Side-chain replacements in a nanobody against a Halovivax PRC-barrel protein

The starting design was a nanobody modelled against a PRC-barrel domain containing protein from Halovivax, which it met almost entirely through its CDR3 loop.

Target sequence: MCAHYTDDEEGKRVVTSDGDEIGMVKAVRDGQLHVDPDPGMTDSIKATLGWGDADEGTYALDEDHVESVTDDEIHLSRM

Starting nanobody: QVQLVETGGGLVQAGGSLRLSCAASGNVFRIDDMGWYRQAPGKQRELVAAITDEGITEYADSVQGRFTISRDNAKNAVYLQMNSLTPEDTAVYFCNALKYLRHFSDLAFVYWGQGTQVTVSS

With each chain numbered sequentially, the nanobody's residues 107 to 111 lay along the target's stretch from D38 to T48. Earlier in CDR3, L101, R102 and H103 met target I45, D20 and D18, respectively. However plausible, the structures and binding effects described here are predictions, not measurements. Each variant was made from the running best and compared with it, and only improvements were carried forward.

The first variant combined R to T at position 30, in CDR1, with L to F at position 107, and its predicted affinity was far lower. R30 had no stable contact, whereas L107 had rested on target S44 and T48. A ring may fit poorly there, but the variant could not be placed reliably.

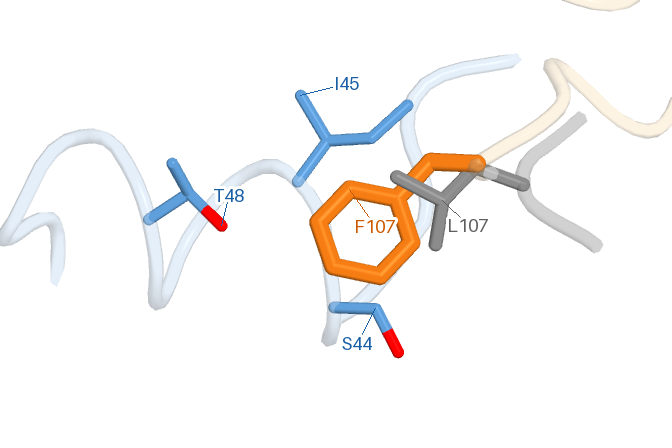
L to F at position 107 beside target S44, I45 and T48, with the old side chain gray, the new one orange and target residues blue. These views use one predicted model apiece and draw its polar contacts as dashes; some don't hold up in repeat predictions, and the text doesn't count them.

Y to D at position 111 was expected to hurt badly. The tyrosine had hydrogen-bonded to target D38 and lain against D38 and G40, and no dependable pose remained without it. Aspartate removes the ring and would bring a negative charge near D38, probably repelling it.

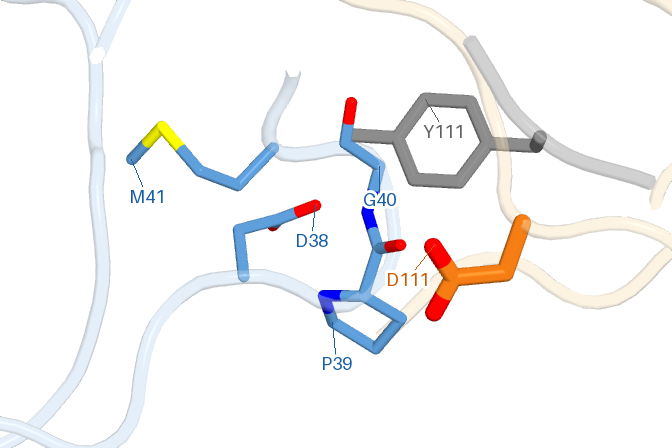
Y to D at position 111, laid onto the earlier pose near target D38 and G40.

Together, H to G at position 103 and V to E at position 110 were predicted to boost binding, giving a new running best. Glycine only grazed target D18, where histidine had packed. Glutamate lost valine's contact with target T42 but kept the bond between its backbone and that of G40. These losses do not explain the gain.

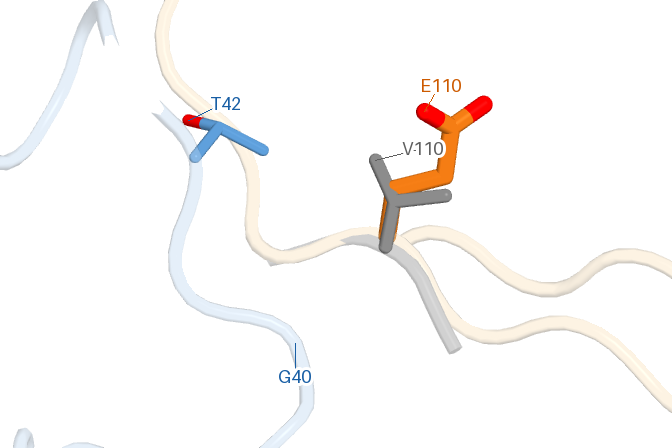
V to E at position 110, with target G40 and T42.

With A to P at position 108, predicted affinity was higher, and the proline was kept. Both residues bonded to target T42 through the backbone. Elsewhere, the nanobody's R102 released target D18 and D20, its K99 formed a salt bridge with D20, and its G103 gained backbone hydrogen bonds to target D18 and M79. Proline restricts backbone motion and may have favored this arrangement.

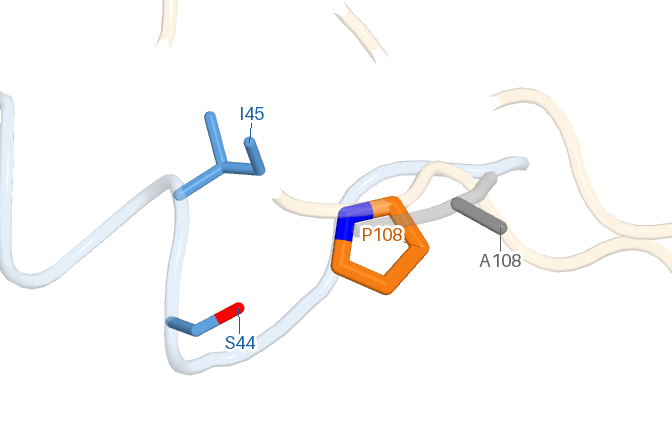
A to P at position 108, near target S44 and I45.

Y to A at position 111 made the nanobody far less likely to bind, by the model, and left its placement uncertain. Alanine adds no charge, so losing tyrosine's hydrogen bond to target D38 and its packing on D38 and G40 appears costly even without repulsion.

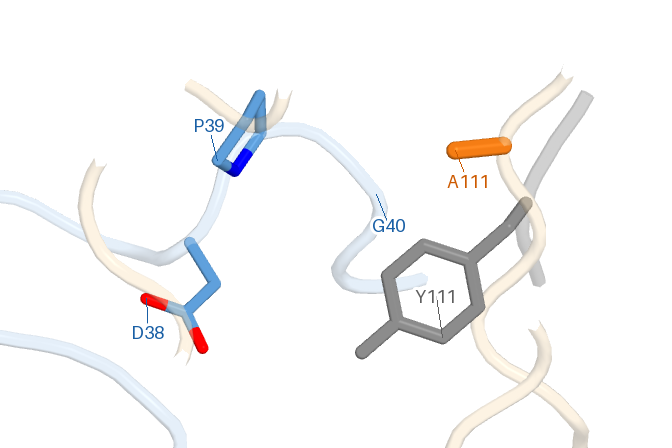
Y to A at position 111, with target D38, P39 and G40.

Pairing S to I at position 105 with L to H at position 107 was predicted to diminish binding sharply. Isoleucine lacks the hydroxyl with which serine had bonded to the backbone of target M79, and the nanobody's G103 also lost its bond to target D18. Histidine still lay against target S44 and I45, though its polar ring may suit them less. Either replacement could be responsible.

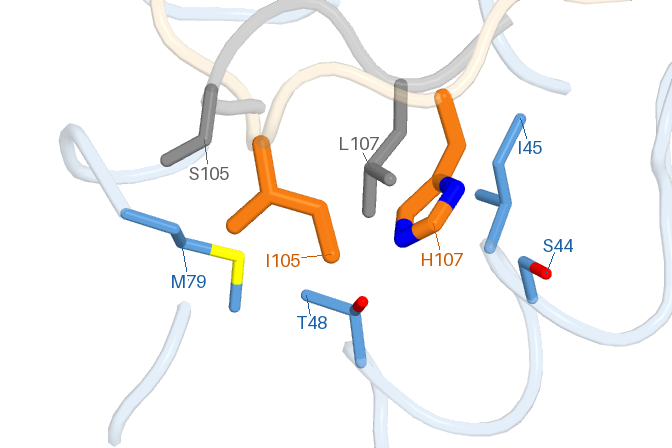
S to I at position 105 and L to H at position 107, with target S44, I45 and M79.

R to P at position 30 left predicted affinity about the same, so the running best stood. This CDR1 arginine had only brushed target D20, and proline made no lasting contact, suggesting that little depended on it.

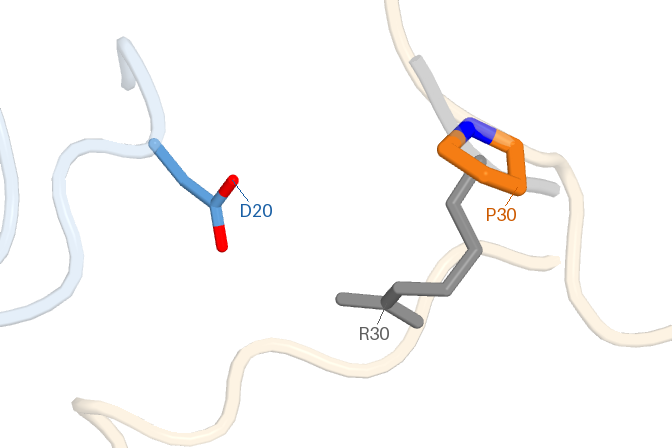
R to P at position 30, near target D20.

A variant with F to L at position 109 and Y to D at position 111 was expected to hurt binding greatly and had no reliable pose. F109 had nestled among target I22, D38, G40, M41 and I45. Because the aspartate had been so damaging alone, this result said little about the leucine.

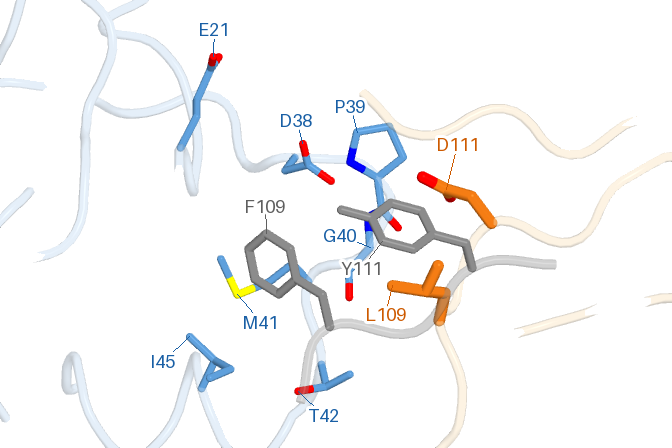
F to L at position 109 and Y to D at position 111, laid onto the earlier pose by target D38, M41 and I45.

Predicted affinity was much lower after P to R at position 108 and F to W at position 109. Arginine gave up proline's rigidity next to target T42, and tryptophan may have been too large for the space by M41 and I45. With no trustworthy structure, both explanations remain tentative.

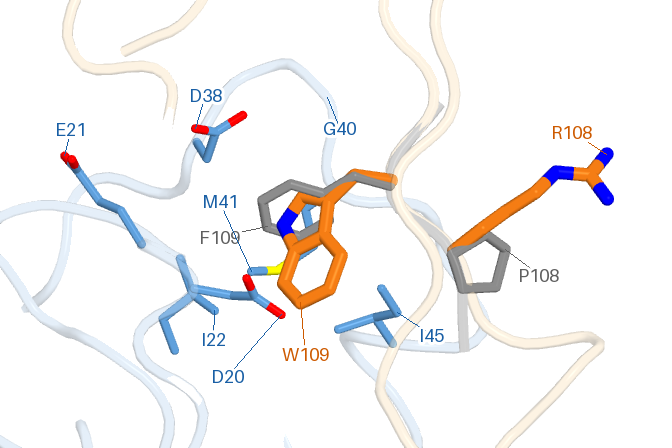
P to R at position 108 and F to W at position 109, with target I22, M41 and I45.

R to F at position 102, with S to G at position 105, was predicted to diminish binding. The backbone of R102 had bonded to target R78, whereas phenylalanine only skimmed D18 and R78. Glycine lost serine's bond to target M79. Together, they probably loosened the loop's hold on the target's C-terminus.

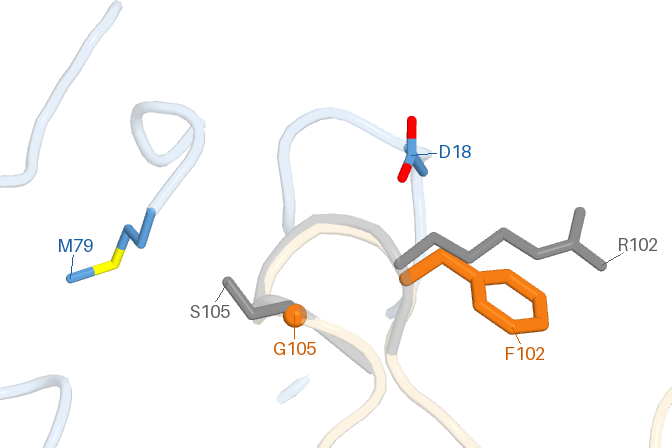
R to F at position 102 and S to G at position 105, near target D18 and M79.

V to I at position 28 and F to L at position 104 made the design more likely to bind, by the model, and both were retained. Position 28, in CDR1, had no persistent contact before or after. F104 had touched target T16, I45, T48, L49, L76 and M79, while leucine kept only T16 and M79. A smaller hydrophobic residue may have fitted more comfortably, but the contacts alone do not account for the improvement.

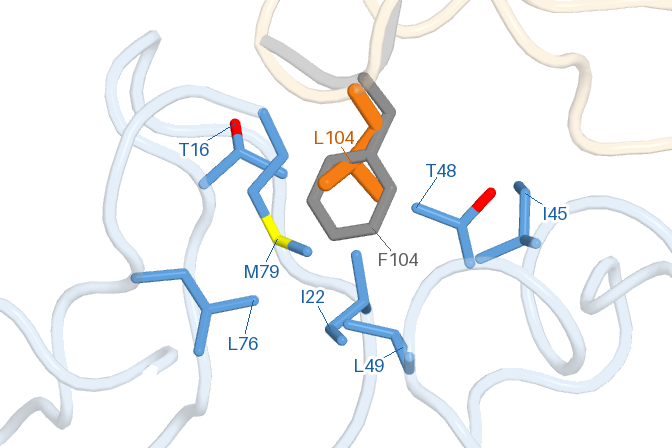
F to L at position 104, among target T16, I45, L49, L76 and M79.

The combination of K to G at position 99 and L to Y at position 107 was expected to hurt severely, and no convincing pose emerged. Glycine cannot form lysine's salt bridge with target D20, and tyrosine may have crowded the target helix where leucine had met S44, I45 and T48.

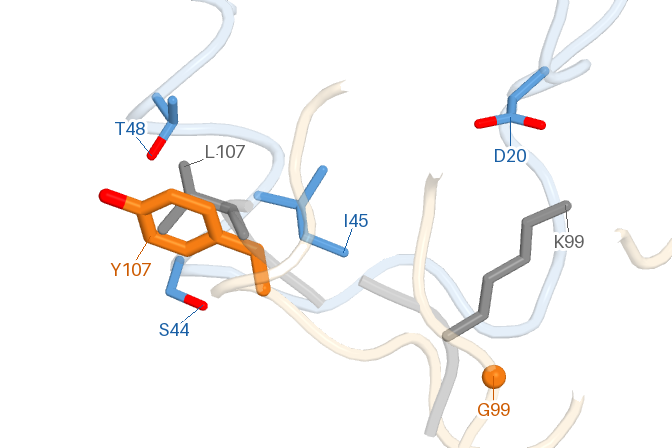
K to G at position 99 and L to Y at position 107, with target D20, S44, I45 and T48.

For K to M at position 99 plus R to P at position 102, predicted affinity was far lower and the pose unresolved. Methionine has roughly lysine's reach but no charge to pair with target D20. Proline may also have distorted the backbone that had bonded to target R78.

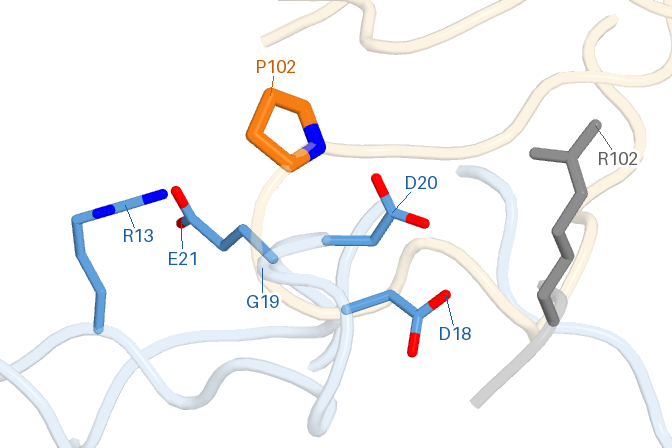
R to P at position 102, laid onto the earlier pose near target D18 and D20.

By the model, G to K at position 103 with F to I at position 109 made binding far less likely. The complex could not be modelled with confidence. Glycine's flexibility may have enabled its backbone bond to target M79, and isoleucine, which branches close to the backbone, may have sat awkwardly against target M41 and I45.

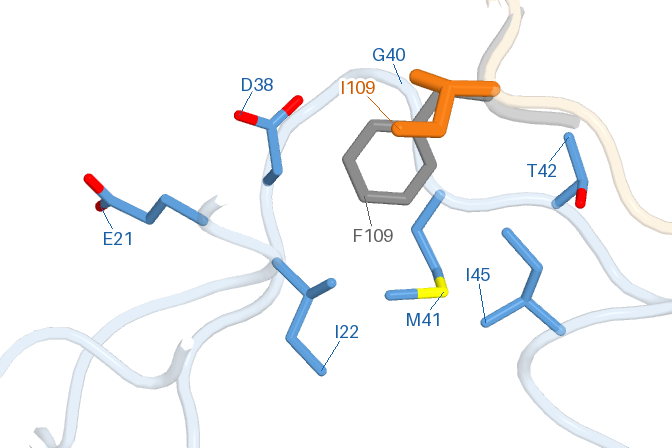
F to I at position 109, laid onto the earlier pose by target I22, M41 and I45.

L to H at position 104 and L to Y at position 107 were predicted to diminish binding greatly, leaving no clear pose. The first leucine had rested on target T16 and M79, the second on the target helix. More polar rings probably suited at least one of these surfaces poorly.

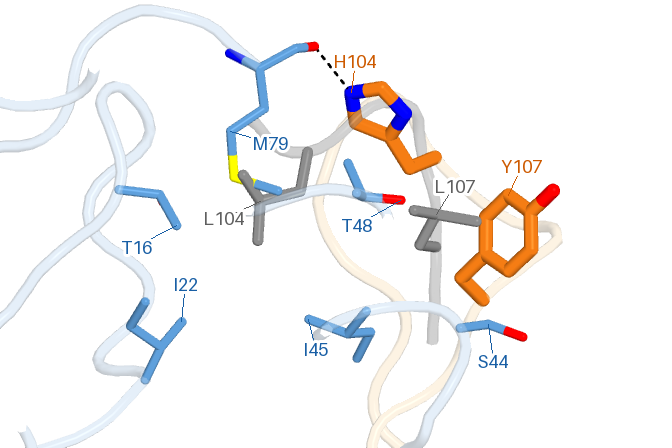
L to H at position 104 and L to Y at position 107, with target T16, I45, T48 and M79.

L to K at position 98 and F to L at position 109 were expected to help, and this variant became the running best. Neither residue at 98, in CDR3, held a steady contact. L109 no longer reached target I22 but kept D38, G40, M41 and I45, while the nanobody's L101 gained packing against target T16. The ring thus appeared dispensable, though the gain cannot be assigned to either replacement.

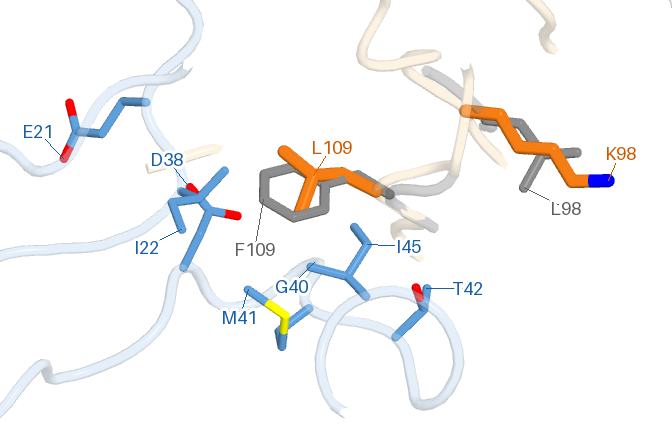
L to K at position 98 and F to L at position 109, with target I22, D38, M41 and I45.

After L to Q at position 107 and P to V at position 108, predicted affinity was much lower. Glutamine added hydrogen bonds to target S44 and T48, and valine kept the backbone bond to T42, but the nanobody's L101 and L104 both left target T16. Polar groups must shed water to pair, so the new bonds may not have repaid the loss of leucine's hydrophobic surface or proline's rigidity.

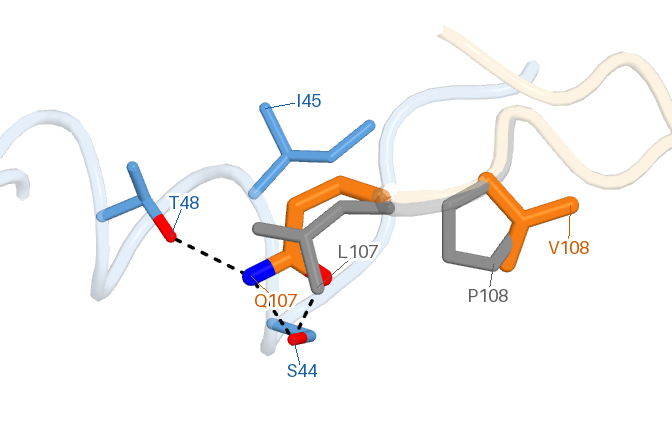
L to Q at position 107 and P to V at position 108, beside target S44, I45 and T48.

Y to H at position 100 with L to I at position 104 was far less likely to bind, by the model, and could not be positioned reliably. Y100 had only grazed target D20, while L104 had packed against T16 and M79. Tyrosine may have supported the loop, or leucine's exact shape may have mattered; the contacts do not settle it.

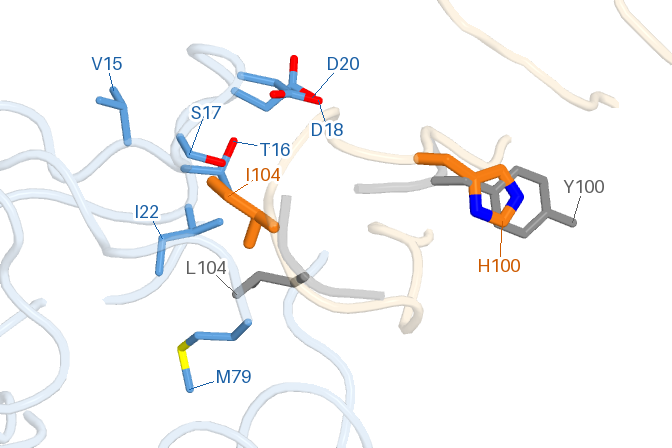
Y to H at position 100 and L to I at position 104, laid onto the earlier pose near target T16, D20 and M79.

The overall best design carried I28, K98, G103, L104, P108, L109 and E110. Its modelled interface was confident, and its predicted affinity was far higher than that of the starting design.

Final nanobody: QVQLVETGGGLVQAGGSLRLSCAASGNIFRIDDMGWYRQAPGKQRELVAAITDEGITEYADSVQGRFTISRDNAKNAVYLQMNSLTPEDTAVYFCNAKKYLRGLSDLPLEYWGQGTQVTVSS

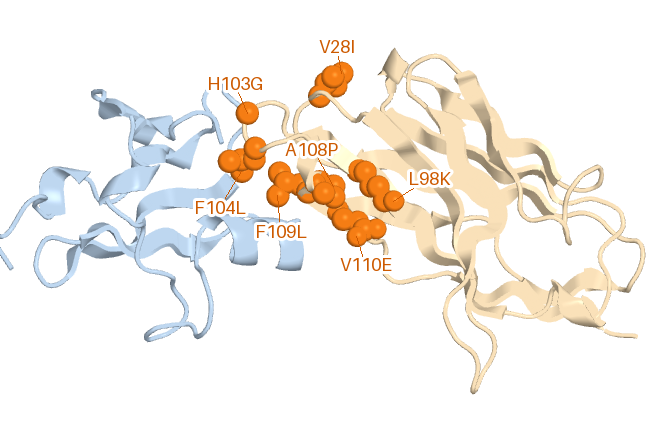
The final complex, with the target pale blue, the nanobody pale orange and side chains that differ from the start as orange spheres.

Against this target, the predictions favored an interface carried by CDR3. The clearest preference was for tyrosine at 111, bonding to target D38, and proline at 108 was the only replacement to improve the prediction on its own. Positions 108 and 110 offered backbone bonds to target T42 and G40. Evidence from paired replacements favored leucines at 104, 107 and 109, facing target T16 and M79, the helix around I45, and M41, respectively. It also favored lysine at 99 opposite target D20, with R102, G103 and S105 holding the target's C-terminus.

The predictions argued against alanine or aspartate at 111 and, less certainly, against rings or polar residues at 107, an uncharged residue at 99, and giving up the serine at 105 or the proline at 108. They did not consistently reward extra contacts, and seemed to prefer moderately sized hydrophobic side chains on a loop that kept its backbone bonds.